Our target is a YkgJ family cysteine cluster protein from an Omnitrophica bacterium.

Here is its sequence: MTEHIKQFVPSRVCLQCDGCCRFKSADSPWRPKLGPEESAGLAHKITGQDWLDDDGHVRALRSCGENLCRFFNPGDHTCQIYDNRPFECALYPFVLSRSPEGVDVYVHLSCPYVQDTQGSAVLEEYIGYLKGYFQTTAVLDFLGRNAALVHDYSTFFSELQHLFTIKGLRL

And here is the starting nanobody, numbered straight along its chain: QVQLQESGGGLVQAGGSLRLSCAASGSSISGYLVGWYRQAPGKQRELVAVIGRRWTRYADSVKGRFTISRDNAKNTVYLQMDSLRPEDTAVYYCNARDLGADPYDYWGQGTQVTVSS

Every structure I describe, and every gain, loss or tie, is a computational estimate rather than a measurement.

We begin with two substitutions in the binder, arginine 54 to lysine in CDR2 and arginine 97 to lysine in CDR3. Arg54 grazes the target's Asp116, while Arg97 forms a salt bridge with its Glu159. The way I see it, the pair is a predicted gain for binding. Lys54 only brushes the target's Gln115 and Asp116, and Lys97 keeps the bridge, so the contacts offer little explanation. This variant becomes our reference, the best design so far.

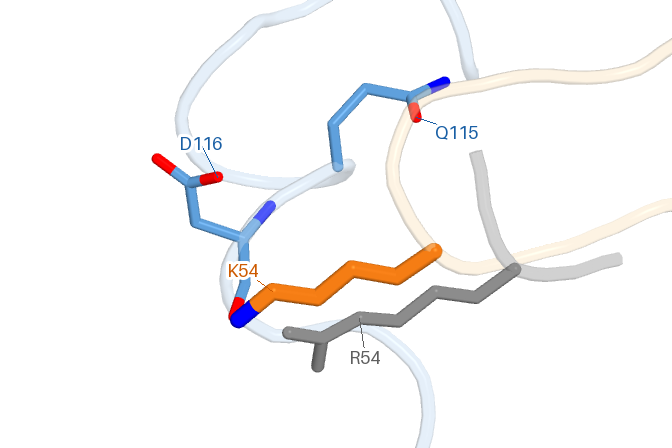
Arginine 54 to lysine near Gln115 and Asp116, with the old side chain gray, the new one orange and target residues blue. Each close-up shows one of several predicted models, with close polar atoms joined by dashes; only those that persist from model to model count as bonds in the text.

Next comes aspartate 102 to asparagine, in CDR3. The aspartate lies against the target's Phe23, Lys24 and Trp30, salt-bridges Lys24, and hydrogen-bonds to the Lys24 backbone and to Ser28. Given this substitution, the variant is expected to fall short of the reference in binding. Asparagine still touches Lys24 and Trp30, but the bridge and hydrogen bonds disappear. The two side chains are similar in size, so the charge probably matters. We keep aspartate.

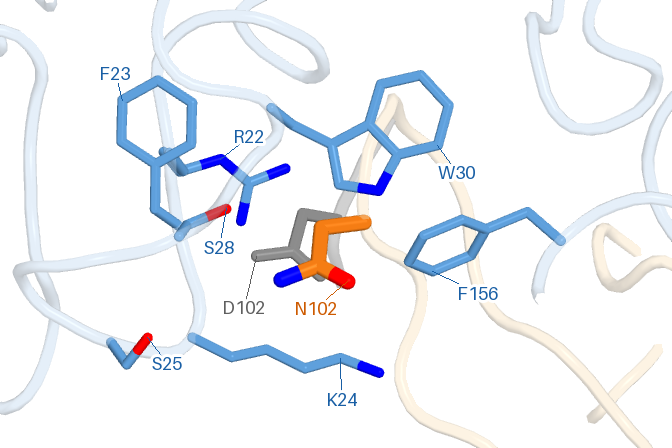
Aspartate 102 to asparagine, with the target's Phe23, Lys24, Ser28 and Trp30.

Now we take lysine 54 back to arginine, at its light contact with the target's Gln115 and Asp116. With arginine restored, the binder is predicted to track the reference closely. Arginine rests on Asp116 and hydrogen-bonds to its backbone, to no apparent benefit. That suggests the earlier gain came mainly from Lys97. Both lysines stay.

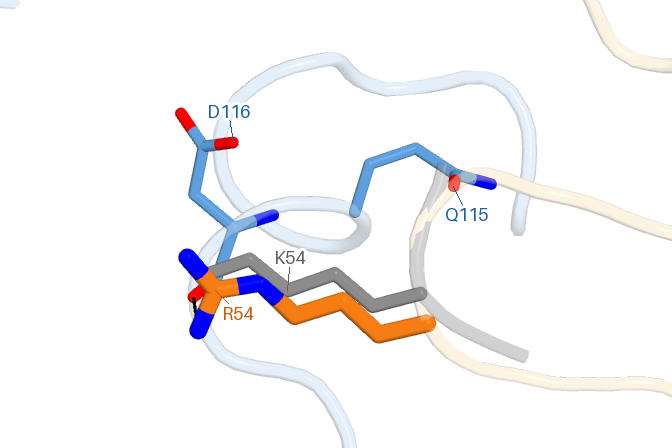
Lysine 54 to arginine, beside the target's Gln115 and Asp116.

This step combines aspartate 102 to arginine with tyrosine 104 to lysine. Both original residues contact the target's Lys24. My guess from the prediction is that the pair weakens binding severely. No reliable binding arrangement emerges, so I have no new contacts to describe. Replacing an acid and adding positive charges beside a lysine plausibly causes repulsion, though I cannot divide the blame. We drop both.

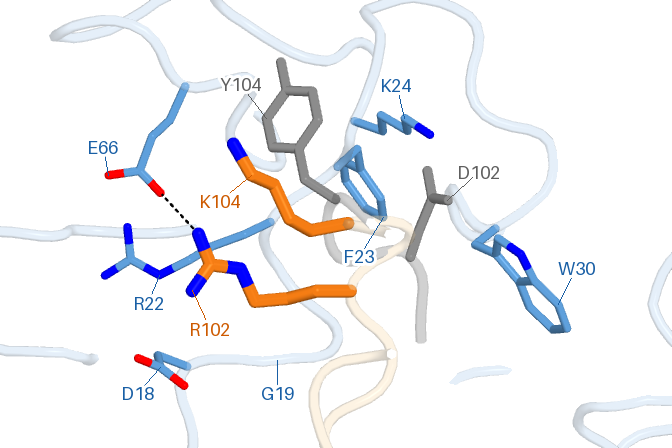
Aspartate 102 to arginine and tyrosine 104 to lysine, with target residues including Arg22, Lys24 and Trp30.

In CDR1 we try leucine 33 to valine. The leucine leans on the target's Glu159. The prediction flags a possible affinity loss. Valine makes only a glancing contact with the target's Gln115, and is probably too short to fill the same space. Leucine stays.

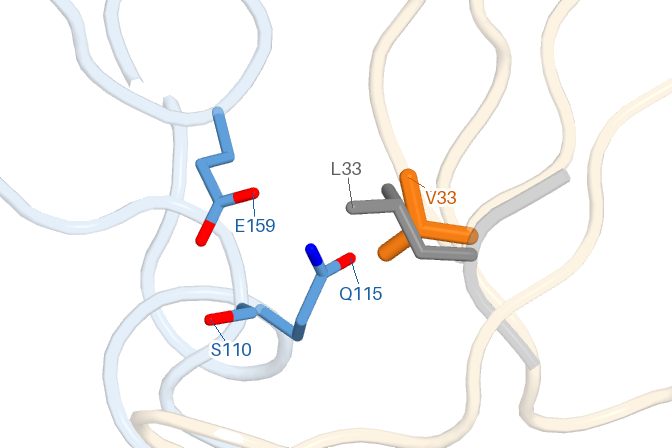
Leucine 33 to valine, among the target's Ser110, Gln115 and Glu159.

Now consider arginine 53 to phenylalanine, together with tyrosine 104 to arginine. Arg53 touches the target's Gln115, bonds to it through the binder's backbone, and salt-bridges Asp116; Tyr104 rests on the target's Lys24. Relative to the reference, the modelled interaction is neither stronger nor weaker. Phe53 loses the bridge but keeps the Gln115 contacts, and Arg104 still meets Lys24. Both positions look tolerant, unless their effects cancel. The reference stands.

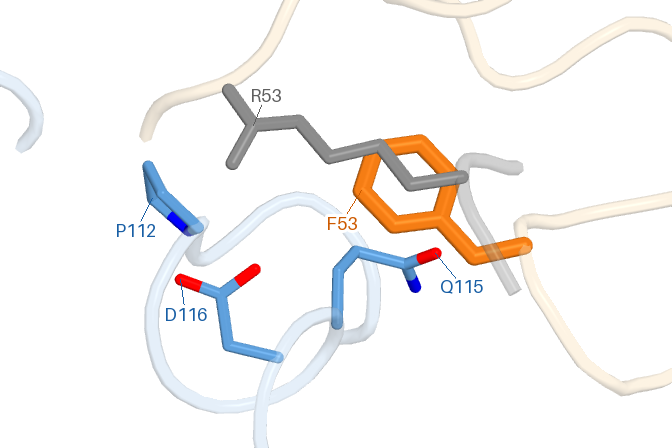
Arginine 53 to phenylalanine, near the target's Pro112, Gln115 and Asp116.

Back in CDR3, we change alanine 101 to arginine. Alanine touches the target's Cys20 and Tyr92 and makes a backbone-to-backbone hydrogen bond with Gly19. As I read the prediction, this is a gain for binding. Arginine keeps those contacts, lies against the target's Trp30 and hydrogen-bonds to its backbone. A long side chain with a polar tip seems to use room that alanine leaves empty. Arg101 joins the reference.

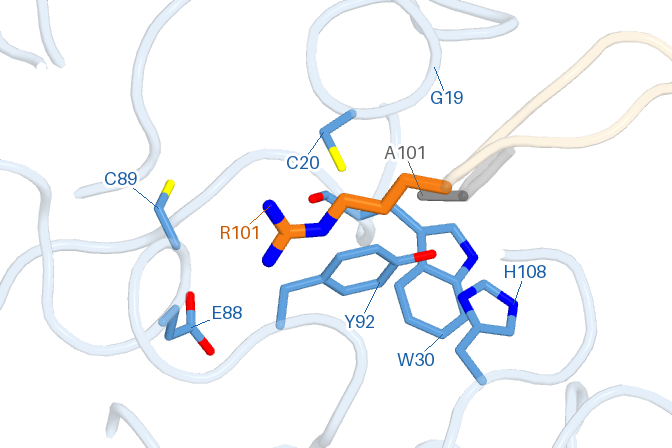
Alanine 101 to arginine, with the target's Gly19, Cys20, Trp30 and Tyr92.

Then come arginine 57 to lysine in CDR2 and proline 103 to glycine in CDR3. Arg57 hydrogen-bonds to the target's backbone at Phe157 and Leu160, while Pro103 hardly reaches its Lys24. Given both substitutions, the variant is expected to surpass the reference in binding. The contacts are essentially unchanged. Glycine might let the loop relax, or lysine might fit more easily, but neither is tested alone. We carry both forward.

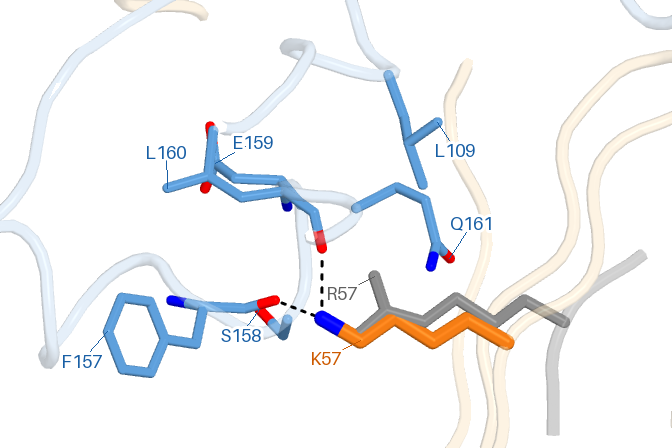
Arginine 57 to lysine, beside the target's strand and loop around Phe157 and Leu160.

Our next step pairs lysine 57 to glycine with aspartate 102 to lysine. Lys57 holds those same backbone bonds, and Asp102 sits against the target's Phe23, Lys24 and Trp30, bonding to Lys24 and Ser28. As long as this pair is included, the binder is predicted to underperform the reference badly. Gly57 has no lasting contact, and Lys102 shifts toward the target's Cys20, Trp30 and Tyr92. The binder's Arg101 also ends up near the target's like-charged Arg22. Disrupting two polar anchors at once probably explains the size of the loss, and we keep neither substitution.

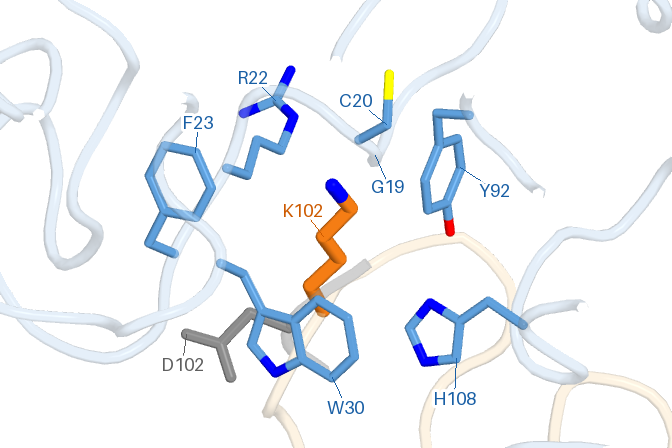
Aspartate 102 to lysine, with the target's Cys20, Arg22, Trp30 and Tyr92.

We return to CDR2 for arginine 53 to tyrosine. The arginine salt-bridges the target's Asp116, and its backbone bonds to Gln115. My guess, going by the model, is that binding is unchanged. Tyrosine keeps the backbone bond and settles against Gln115. As with phenylalanine, the bridge seems dispensable, perhaps because the new packing compensates. Arginine remains.

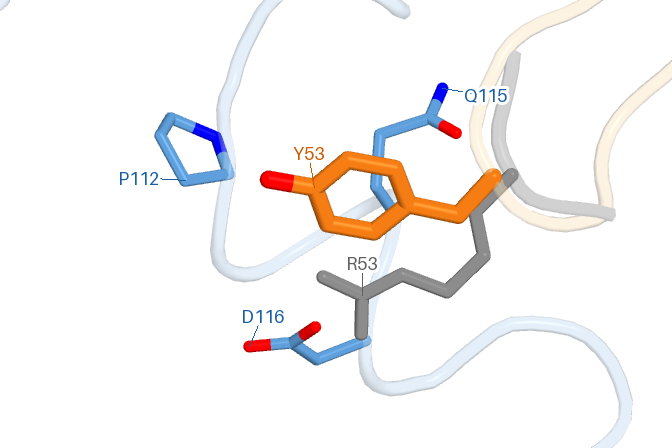
Arginine 53 to tyrosine, near the target's Pro112, Gln115 and Asp116.

Now take tyrosine 104 to phenylalanine, where the ring rests on the target's Lys24. Here the flag is for a possible tie in predicted affinity. Phenylalanine makes the same contact, so the hydroxyl apparently adds little. We stay with tyrosine.

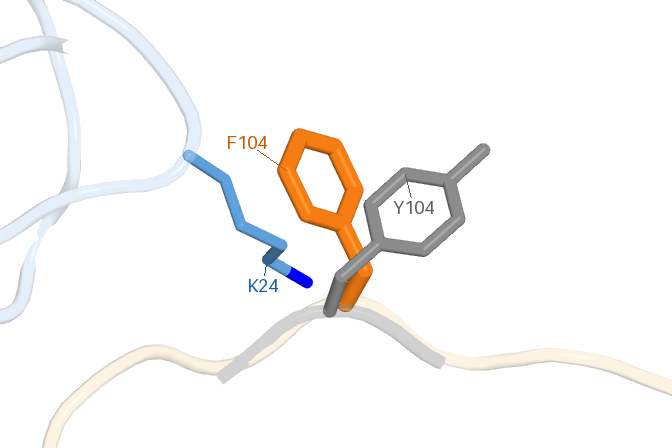
Tyrosine 104 to phenylalanine, against the target's Lys24.

Next is threonine 56 to isoleucine, at a CDR2 position with no consistent target contact. Relative to the reference, this makes the computed interaction stronger. The backbone of Ile56 now hydrogen-bonds to the target's Gln118. Since the side chain itself makes no contact, I suspect it helps indirectly, by shaping the loop. Ile56 enters the reference.

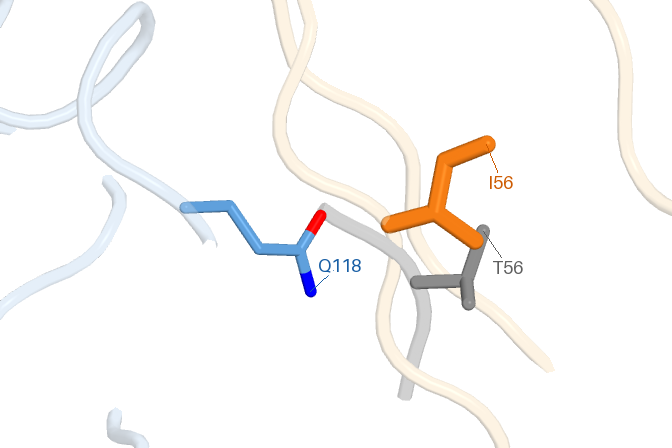
Threonine 56 to isoleucine, near the target's Gln118.

Next door, we change tryptophan 55 to serine. The tryptophan nestles among the target's Val107, Leu109, Val114, Thr117, Gln118, Leu123 and Gln161, and bonds backbone to backbone with Gln115. The way I see it, the prediction makes this a non-event for binding. Serine hydrogen-bonds to Gln115 and touches Gln118, and the binder's Lys54 gains contacts with the target's Asp116 and Gln118, although Ile56 loses its bond. The rearrangement may compensate, but it hardly explains why so much packing can go. We keep tryptophan.

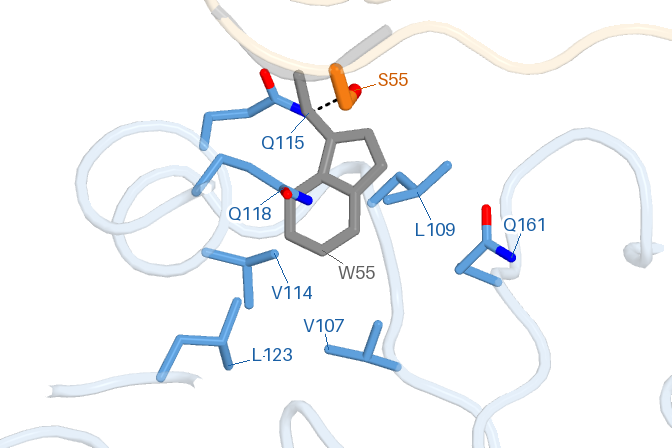
Tryptophan 55 to serine, with target residues including Val107, Leu109, Gln115 and Gln118.

Then we try arginine 101 to tryptophan. Arginine touches the target's Cys20, Trp30 and Tyr92 and bonds to the backbones of Gly19 and Trp30. Given this substitution, the variant is expected to bind less well than the reference. Tryptophan keeps the packing and the Gly19 bond, and even reaches the target's His108. But the bond to Trp30 goes, as does the salt bridge from the binder's Asp105 to the target's Lys24. Bulk alone seems insufficient here, and arginine stays.

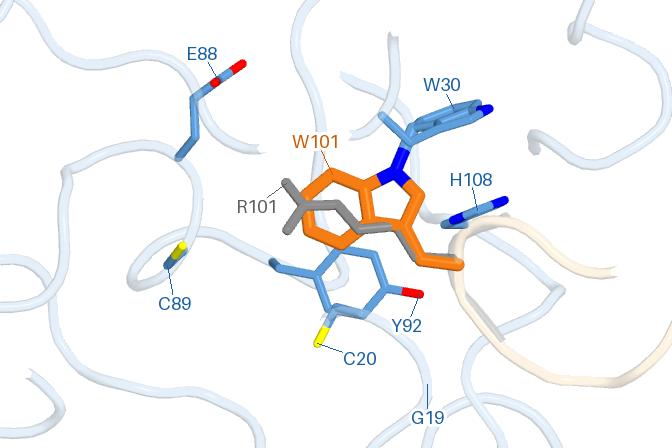
Arginine 101 to tryptophan, with the target's Cys20, Trp30, Tyr92 and His108.

Now we combine valine 50 to tyrosine with lysine 57 to glycine, both in CDR2. Val50 skims the target's Leu109 and Ser158; Lys57 rests on Leu109 and bonds to the backbone at Phe157 and Leu160. With this pair included, the binder is predicted to fall far below the reference. Tyr50 meets Leu109 and hydrogen-bonds to the target's Gln161, but Gly57 loses its hold, and the binder's Ile56 lets go of the target's Gln118. Glycine 57 has now appeared in two large losses, which makes it suspect, though it is never tested alone. We drop both.

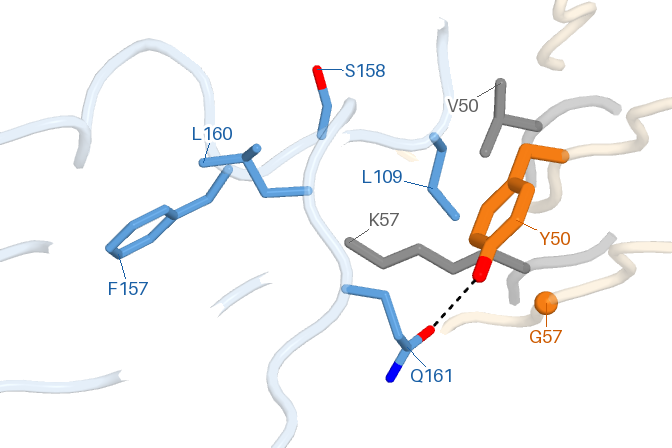
Lysine 57 to glycine and valine 50 to tyrosine, with the target's Leu109, Phe157, Leu160 and Gln161.

The best design overall is therefore the reference reached with Ile56, which also carries Lys54, Lys57, Lys97, Arg101 and Gly103. It is predicted to bind far better than the start, with a confidently modelled interface.

Here is its sequence: QVQLQESGGGLVQAGGSLRLSCAASGSSISGYLVGWYRQAPGKQRELVAVIGRKWIKYADSVKGRFTISRDNAKNTVYLQMDSLRPEDTAVYYCNAKDLGRDGYDYWGQGTQVTVSS

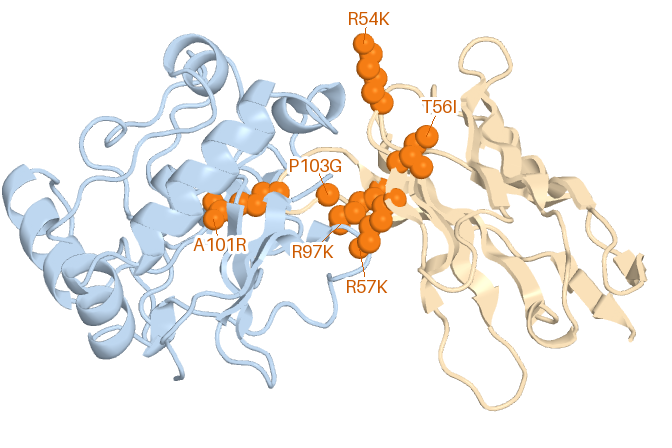
The final complex, with the target pale blue, the binder pale orange and side chains that differ from the start as orange spheres.

So what does this target want? In the binder's CDR3, the predictions favor aspartate at 102 facing the target's Lys24 and Ser28, a long hydrogen-bonding arginine at 101 beside its Trp30, and lysine at 97 paired with its Glu159. Elsewhere they favor leucine's reach at 33, isoleucine at 56, and a long basic side chain at 57 to meet the target's backbone at Phe157 and Leu160. Lysine there is supported only together with glycine at 103.

Binder positions 53, 54, 55 and 104 look more forgiving, even though Trp55 is so well surrounded. The predictions argue against removing the acid at 102, shortening 33 or putting tryptophan at 101, and more tentatively against glycine at 57 or reversing the charge at 102.